How can a small binder cover greasy side chains while satisfying the charges scattered among them? That is the problem posed by this site on a CRISPR-associated protein from Desulfobacteraceae, where helices, a strand and a loop bring aromatic and aliphatic groups together with acids, amides and arginines.

Target sequence: MKKLYLMFNHTLQPEQKAWADDHFGPCRVIEMPDHLKASWGQIPSDCETLFSRLAPFRDWLDQYGKANDLVLIQGDFGATYLMVAHAVEKGLVPVYATTERKALETRMPDGTVKMEHQFRFCRFRKYGE

Starting nanobody: QVQLVETGGGLVQPGGSLKLSCAASGSGSRLGFVGWYRQAPGKQRELVATMSGRGSTNSEDSVKGRFTISRDNAKNTVYLQMNSLKPEDTAVYYCNAHLETDPFPDYWGQGTQVTVSS

Structure prediction before any mutation:
């Protein structure tokens, strides 16, 4: 069974899982170990470089990832770039979730109109295509 | 089934050293990511040190420079060398491991007590 590795700090929603199964084939979702999840969410804003700091994440994909496995990568821009490059080098398929913005109007009791924006999952898209 | 057993705990004076061992056994028990955690009385379990399957290590700031995680793959054993021990290091120490071939489920040992007291 193909695996979908999660390198992001949100919970994969049921509609995202269903979309992946429908378009990539049935996949087993693999979350990062807790210590890697914590580190991925806490990339220091004041450090000059990231490459050596990301070694445990590269090791995680190298240890368990197989060719054509998927990896959802979203987070700090610099960390994301480095991990996408690594995933491609190792024959993994890095993807990200797209959303679409919807404007929602609500008429308030006082006669005014409130404008809100929702973000709704649209698809997974492969990096670099 | 994979079983993890910690040994090497005990009573030690401040400034002393201990070496904890975590031996893995069972069918399919070759380890990938490994780590040591600790839980002091009345506190939550906290991460101490980790090692990836390829050997990258990380340790928490409170133990950095004093504790070293290592492993011996031939013995299927993970170690925690603890130097310059302080009373604040008093806790039950737990081994955690993920398998080499499948990262889940992970496995936990039952723990070994470390007490640092004069």

The structures and all effects on binding come from a structure-predicting model's assessment of the interface, not from measurement. Numbering is sequential along each chain, and residues belong to the nanobody unless marked as the target's. Each candidate is built from and compared with the current lead, initially the starting nanobody.

Problem: How does G32I+G53P+S56A, spanning the binding loops CDR1 and CDR2, fare?

Solution: It is a poorer predicted binder. In the lead, G32 grazes target Q63 and Y64, G53 grazes target Q63, and S56 hydrogen-bonds to target D59. Alanine cannot make that side-chain bond, and replacing both glycines may restrict the loops, but no reliable pose emerges to tell these causes apart.

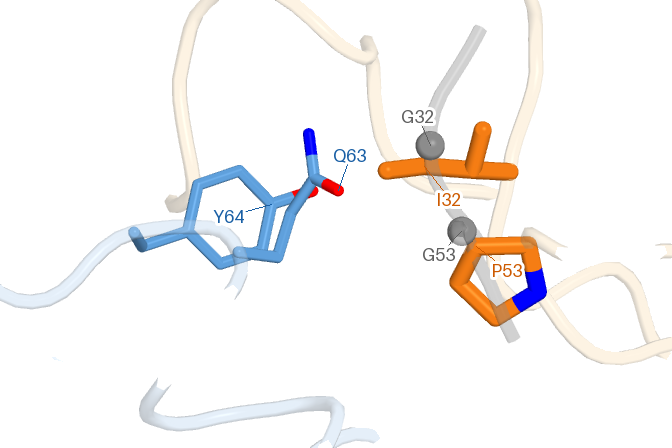
G32I and G53P are shown near target Q63 and Y64, with old side chains gray, new ones orange and target residues blue. The close-ups each come from a single predicted structure, whose polar contacts are dashed; the discussion ignores those that don't recur across predictions.

Problem: What does E100D+P103D+F104A do in CDR3?

Solution: Predicted affinity decreases sharply. The lead's P103 rests against target I30 and Y64, and F104 against target I30 and E31, while backbone hydrogen bonds link E100 to target Q63 and F104 to target R28. The candidate cannot be placed confidently, perhaps because an acid and a methyl group cover this greasy patch poorly.

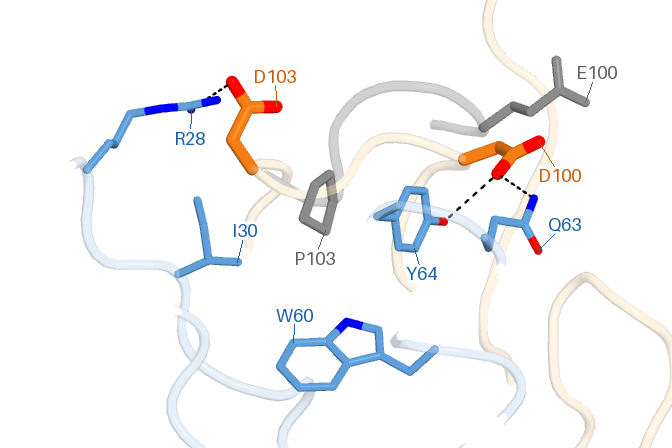
P103D and E100D appear with target R28, I30, W60, Q63 and Y64.

Problem: How does G53S+S56Y+F104A, in CDR2 and CDR3, compare?

Solution: It is far less likely to bind, by the model, and its pose is uncertain. It gives up both the serine that bonds to target D59 and the ring lying against target I30 and E31. No single mutation can be blamed.

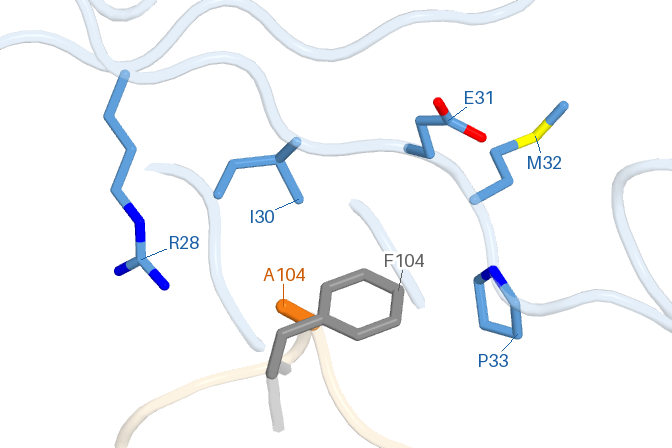
F104A is drawn beside target R28, I30, E31, M32 and P33.

Problem: What follows from the adjacent CDR3 mutations P103N+F104I?

Solution: A large predicted loss follows, with no dependable pose. Asparagine puts a polar amide where proline meets target I30 and Y64. Isoleucine keeps position 104 hydrophobic but lacks the flat ring, so polarity, shape or both may be responsible.

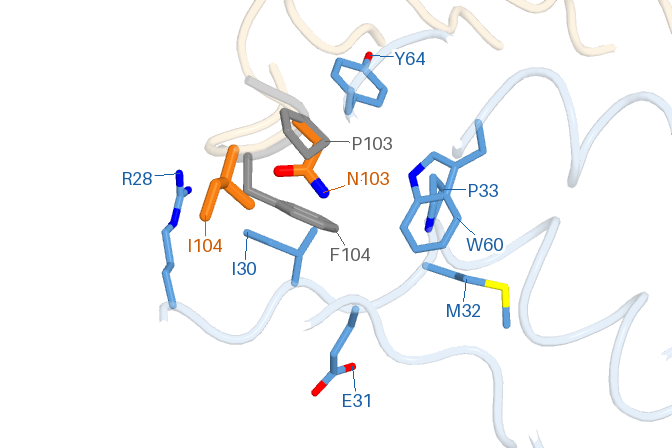
F104I and P103N are laid onto the lead's pose near target R28, I30, E31, W60 and Y64.

Problem: What happens when F33D+P103D places acids in CDR1 and CDR3?

Solution: The pair is predicted to be severely damaging. The lead's F33 nestles among target L36, D59, W60 and Y64, and P103 shares that tyrosine. No trustworthy pose results, plausibly because burying carboxylates is costly, especially beside the acidic target D59.

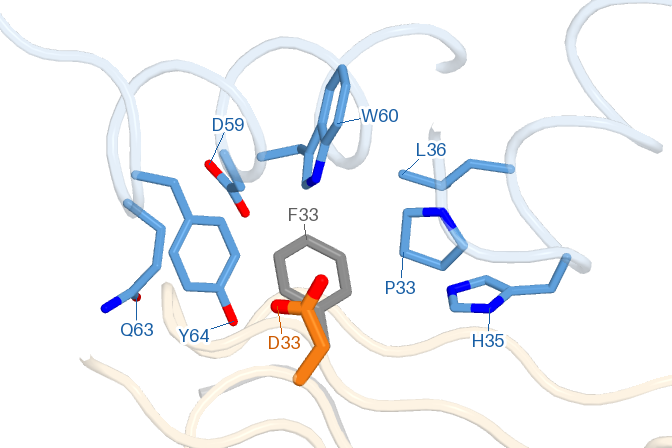
F33D is overlaid on the lead's pose among target L36, D59, W60 and Y64.

Problem: How does G32Y+G53N+L99I, one mutation per loop, perform?

Solution: It is a much poorer predicted binder. Two glycines that only brush the target near its Q63 acquire side chains, and tyrosine may be too bulky there. L99 has a backbone hydrogen bond with target Y64, which isoleucine could in principle keep. Without a settled pose, crowding remains a guess.

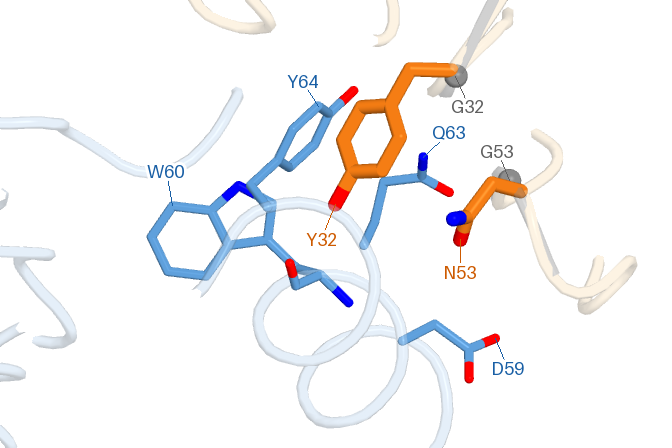
G32Y and G53N are superimposed on the lead's pose beside target D59, W60, Q63 and Y64.

Problem: What is the effect of adding aromatic rings to CDR3 with L99F+P103Y?

Solution: Predicted affinity decreases greatly, and the model finds no convincing placement. Both original residues engage target Y64, L99 through a backbone bond and P103 by packing. Larger rings may not fit, and losing proline's rigidity may loosen the loop.

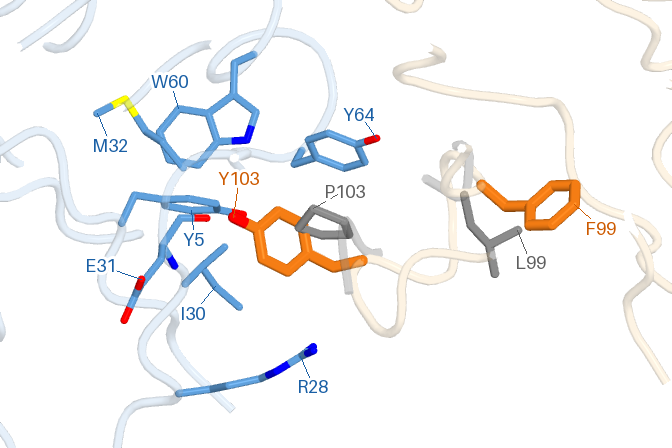
P103Y and L99F are laid onto the lead's pose near target R28, I30, W60 and Y64.

Problem: How does CDR3 respond to E100D+F104A, with P103 retained?

Solution: The result is a predicted loss. Position 100, linked by a backbone bond to target Q63, is shortened, and the ring against target I30 and E31 disappears, leaving the pose unresolved. The loss is milder than when P103D accompanies the same pair, which suggests that the proline matters in its own right.

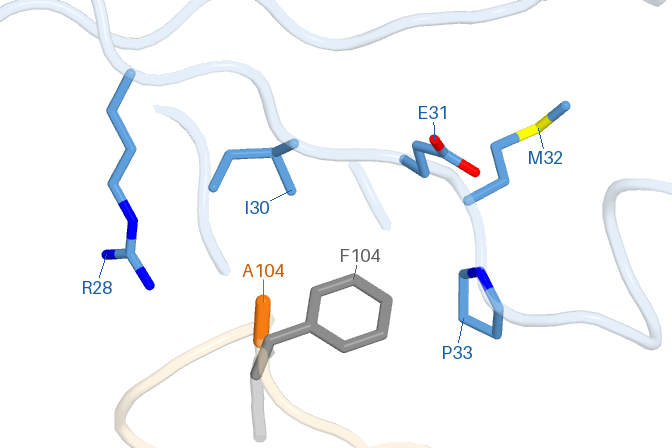
F104A appears alongside target R28, I30, E31, M32 and P33.

Problem: What does T50Q+S56K+T101W, enlarging three residues in CDR2 and CDR3, bring?

Solution: It brings a large predicted loss. In the lead, T50 lies against target H35, S56 bonds to target D59, and T101 skims target K3 and Y64. Lysine could in principle pair with that aspartate, but no credible pose appears, and added bulk at any of the three positions might interfere.

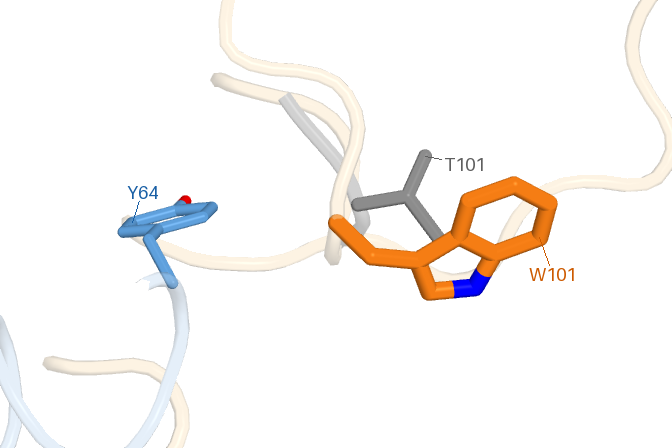
T101W is overlaid on the lead's pose next to target Y64.

Problem: How does G32A+N58I, in CDR1 and CDR2, fare?

Solution: Predicted affinity increases greatly, and this candidate becomes the current lead. A32 now sits against target Q63, which glycine hardly reaches. N58 has no lasting contact, whereas I58 meets target P56, and the unchanged S56 settles against target A55 and P56. Nonpolar additions probably fill gaps at the interface, though their shares of the gain cannot be separated.

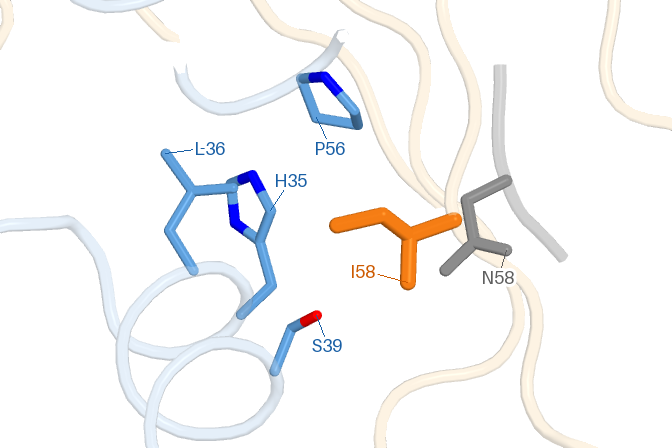
N58I is shown with target H35, L36, S39 and P56.

Problem: With A32 and I58 carried forward, what does S56Y+F104A do in CDR2 and CDR3?

Solution: The candidate is less likely to bind, by the model. Y56 leans on target A55 and D59 but loses serine's hydrogen bond to that aspartate and its contact with target P56, while R54 gains a salt bridge to target D59. F104 touches the target only lightly in this lead, as does its replacement, so the contacts do not identify the cause.

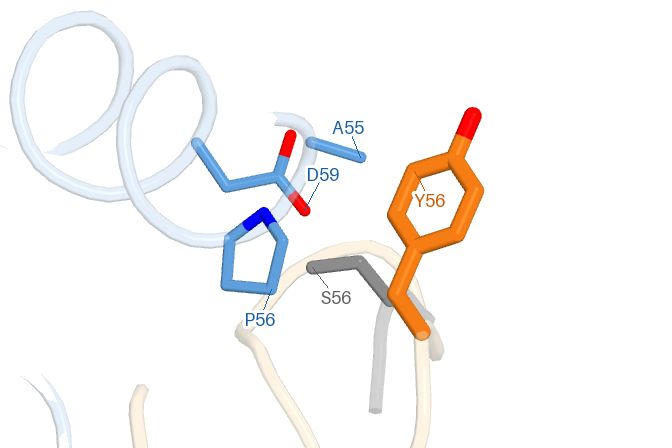
S56Y is drawn beside target A55, P56 and D59.

Problem: What comes of G55R+T101S, in CDR2 and CDR3?

Solution: It is predicted to be strongly damaging. Where glycine just grazes target D59, R55 forms a salt bridge and also contacts target A55, while S101 loses a faint touch on target Y64. The pose shifts: F33 reaches target Q63 and Y37 engages target H35, but A32 leaves target Q63, and S52 loses its hydrogen bond and packing with target D59. The new contacts apparently fail to repay those displaced.

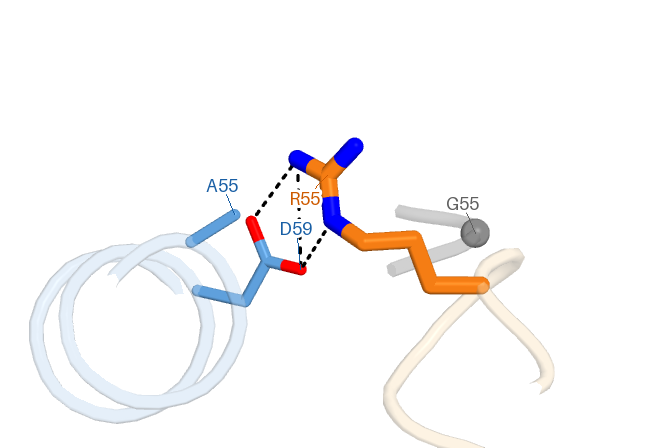
G55R appears next to target A55 and D59.

Problem: How does F33Y+G55R, in CDR1 and CDR2, compare?

Solution: It is a far poorer predicted binder, with no reliable pose. F33 fits against target L36, D59 and W60, where an added hydroxyl may lack room or a partner. G55R may again disturb the contacts around target D59, so the tyrosine's own effect is unknown.

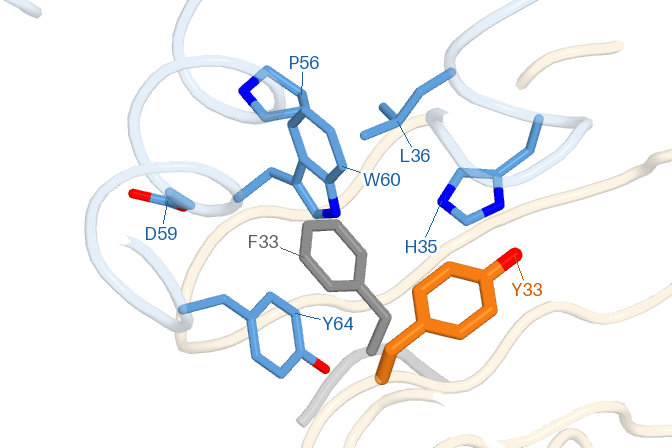
F33Y is superimposed on the lead's pose among target L36, D59, W60 and Y64.

Problem: What do the nonpolar swaps I58L+P103A do in CDR2 and CDR3?

Solution: Predicted affinity decreases steeply. L58 keeps isoleucine's contact with target P56, whereas A103 retains target Y64 but no longer reaches target I30. That points toward the missing proline, although leucine's different branching could contribute.

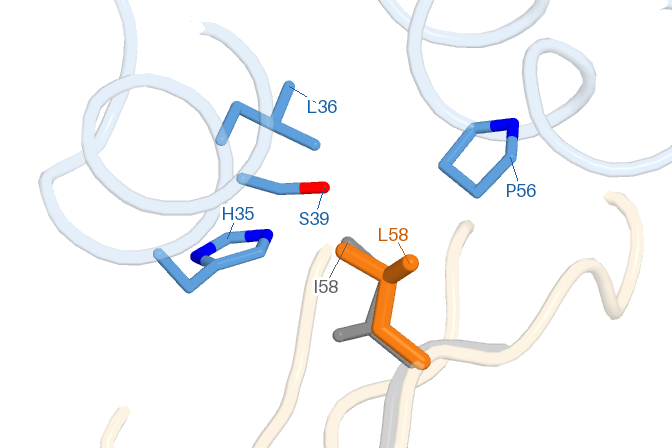
I58L is shown near target H35, L36, S39 and P56.

Problem: What is the outcome of D102P+F104Q in CDR3?

Solution: The model makes binding much less likely and offers no firm pose. Proline cannot keep the salt bridge between D102 and target R28, and it may bend the loop. Glutamine also replaces a ring in loose contact with target R28, E31, M32 and P33.

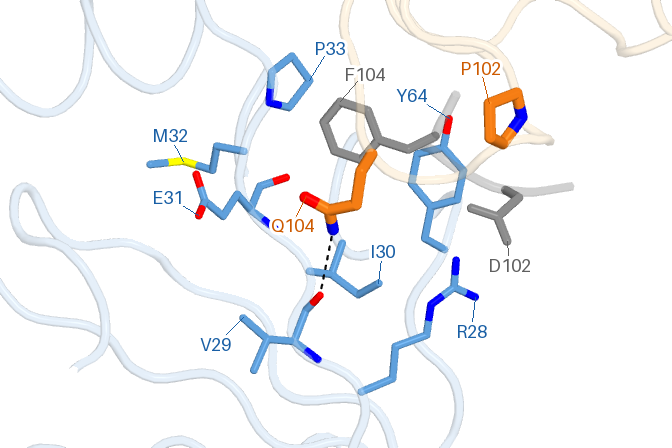
F104Q and D102P appear with target R28, I30, E31, M32 and P33.

Problem: How does H98Y+P103E, also in CDR3, perform?

Solution: It suffers a large predicted loss. H98 only skirts target P33 and Y64 in this lead, while P103 packs against target I30 and Y64. Glutamate probably suits that hydrophobic patch poorly, but with the pose uncertain, crowding by Y98 cannot be excluded.

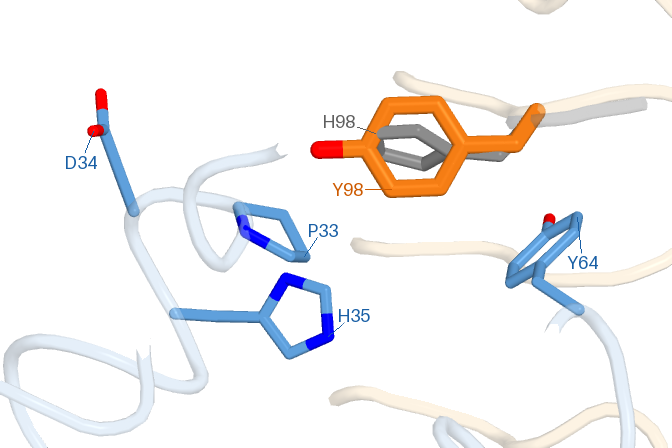
H98Y is laid onto the lead's pose beside target P33, D34, H35 and Y64.

Problem: What does R54K+S56Y+T57I do in CDR2?

Solution: It yields a predicted gain and becomes the current lead. K54 stays against target D59 and trades arginine's hydrogen bond to target Q63 for a salt bridge with target D62. Y56 rests on target A55, giving up serine's bond to target D59 and contact with target P56. T57 grazes target P56, but I57 has no steady partner. Elsewhere, T50 gains a hydrogen bond to target H35, and P103 and F104 reach target W60, so the benefit may come from better overall seating.

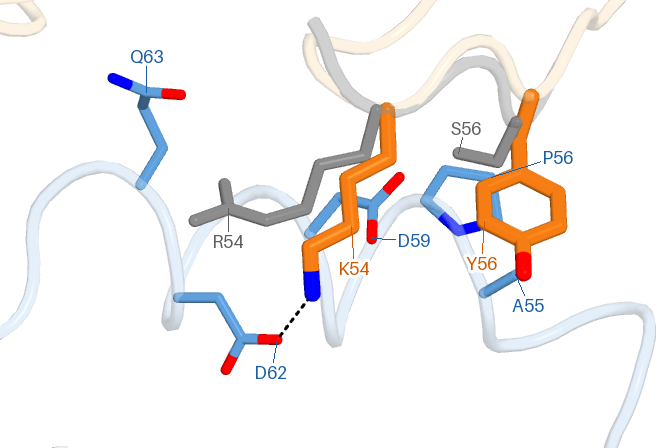
S56Y and R54K are drawn with target A55, P56, D59, D62 and Q63.

Problem: With Y56 and I57 carried forward, how does G53S+K54R in CDR2 fare?

Solution: It is predicted to be advantageous and takes over as the current lead. The restored R54 packs against and forms salt bridges with both target D59 and D62, whereas lysine bridges only the latter. S53 lightly touches target D59 and Q63, where glycine has no steady contact. S52 adds packing on target P56 and Y56 on target R53, although F33 loses target Y64. Arginine's broad charged group plausibly suits the paired acids, but serine may help too.

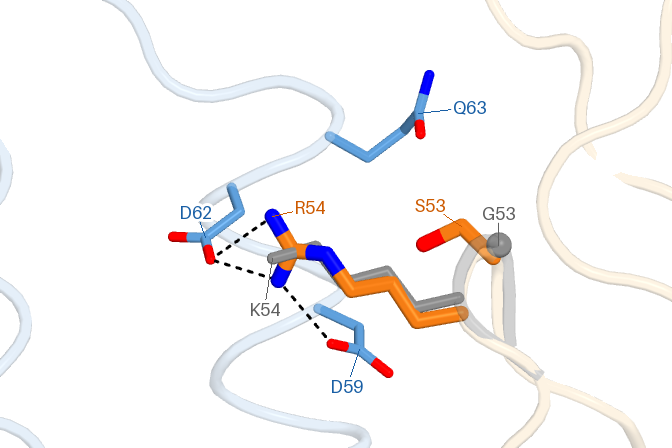
K54R and G53S appear beside target D59, D62 and Q63.

This candidate is the best overall. It carries G32A+G53S+S56Y+T57I+N58I and is a far better predicted binder than the starting nanobody, with a confidently modelled interface.

Final sequence: QVQLVETGGGLVQPGGSLKLSCAASGSGSRLAFVGWYRQAPGKQRELVATMSSRGYIISEDSVKGRFTISRDNAKNTVYLQMNSLKPEDTAVYYCNAHLETDPFPDYWGQGTQVTVSS

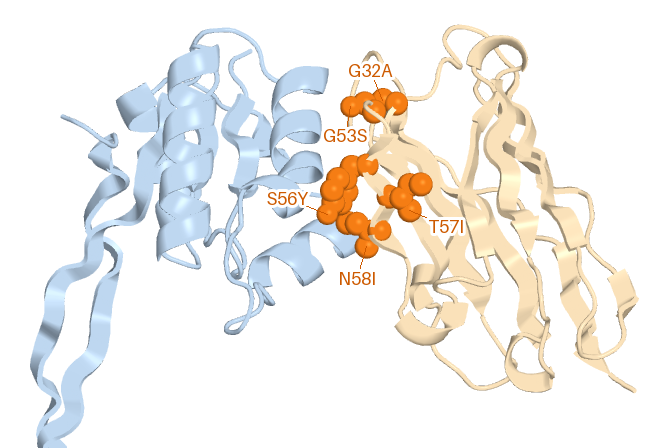
The whole final complex is shown with the target pale blue, the binder pale orange and side chains that differ from the start as orange spheres.

The predictions favor a hydrophobic center: phenylalanine at 33 against target W60, proline at 103 against target I30, W60 and Y64, and phenylalanine at 104 against target I30, E31 and W60. Around it, H98 meets target P33 and W60, an acid at 102 pairs with target R28, and backbone hydrogen bonds secure positions 99, 100 and 104. Framework L47 and CDR2 T50 hold target H35.

Along the target helix bearing D59, they favor a small alanine at 32, a hydrogen-bonding serine at 52, and arginine at 54 bridging target D59 and D62. Isoleucine at 58 arrives with A32 in the largest predicted gain, though it is not among the final design's main contacts. Serine at 53 and tyrosine at 56 appear in gains when F104 is kept and in losses alongside F104A.

The predictions argue against replacing F33, P103 or F104, putting bulky residues at 32, or adding arginine at 55. Because these mutations come in combinations, each warning is an inference, best supported for P103.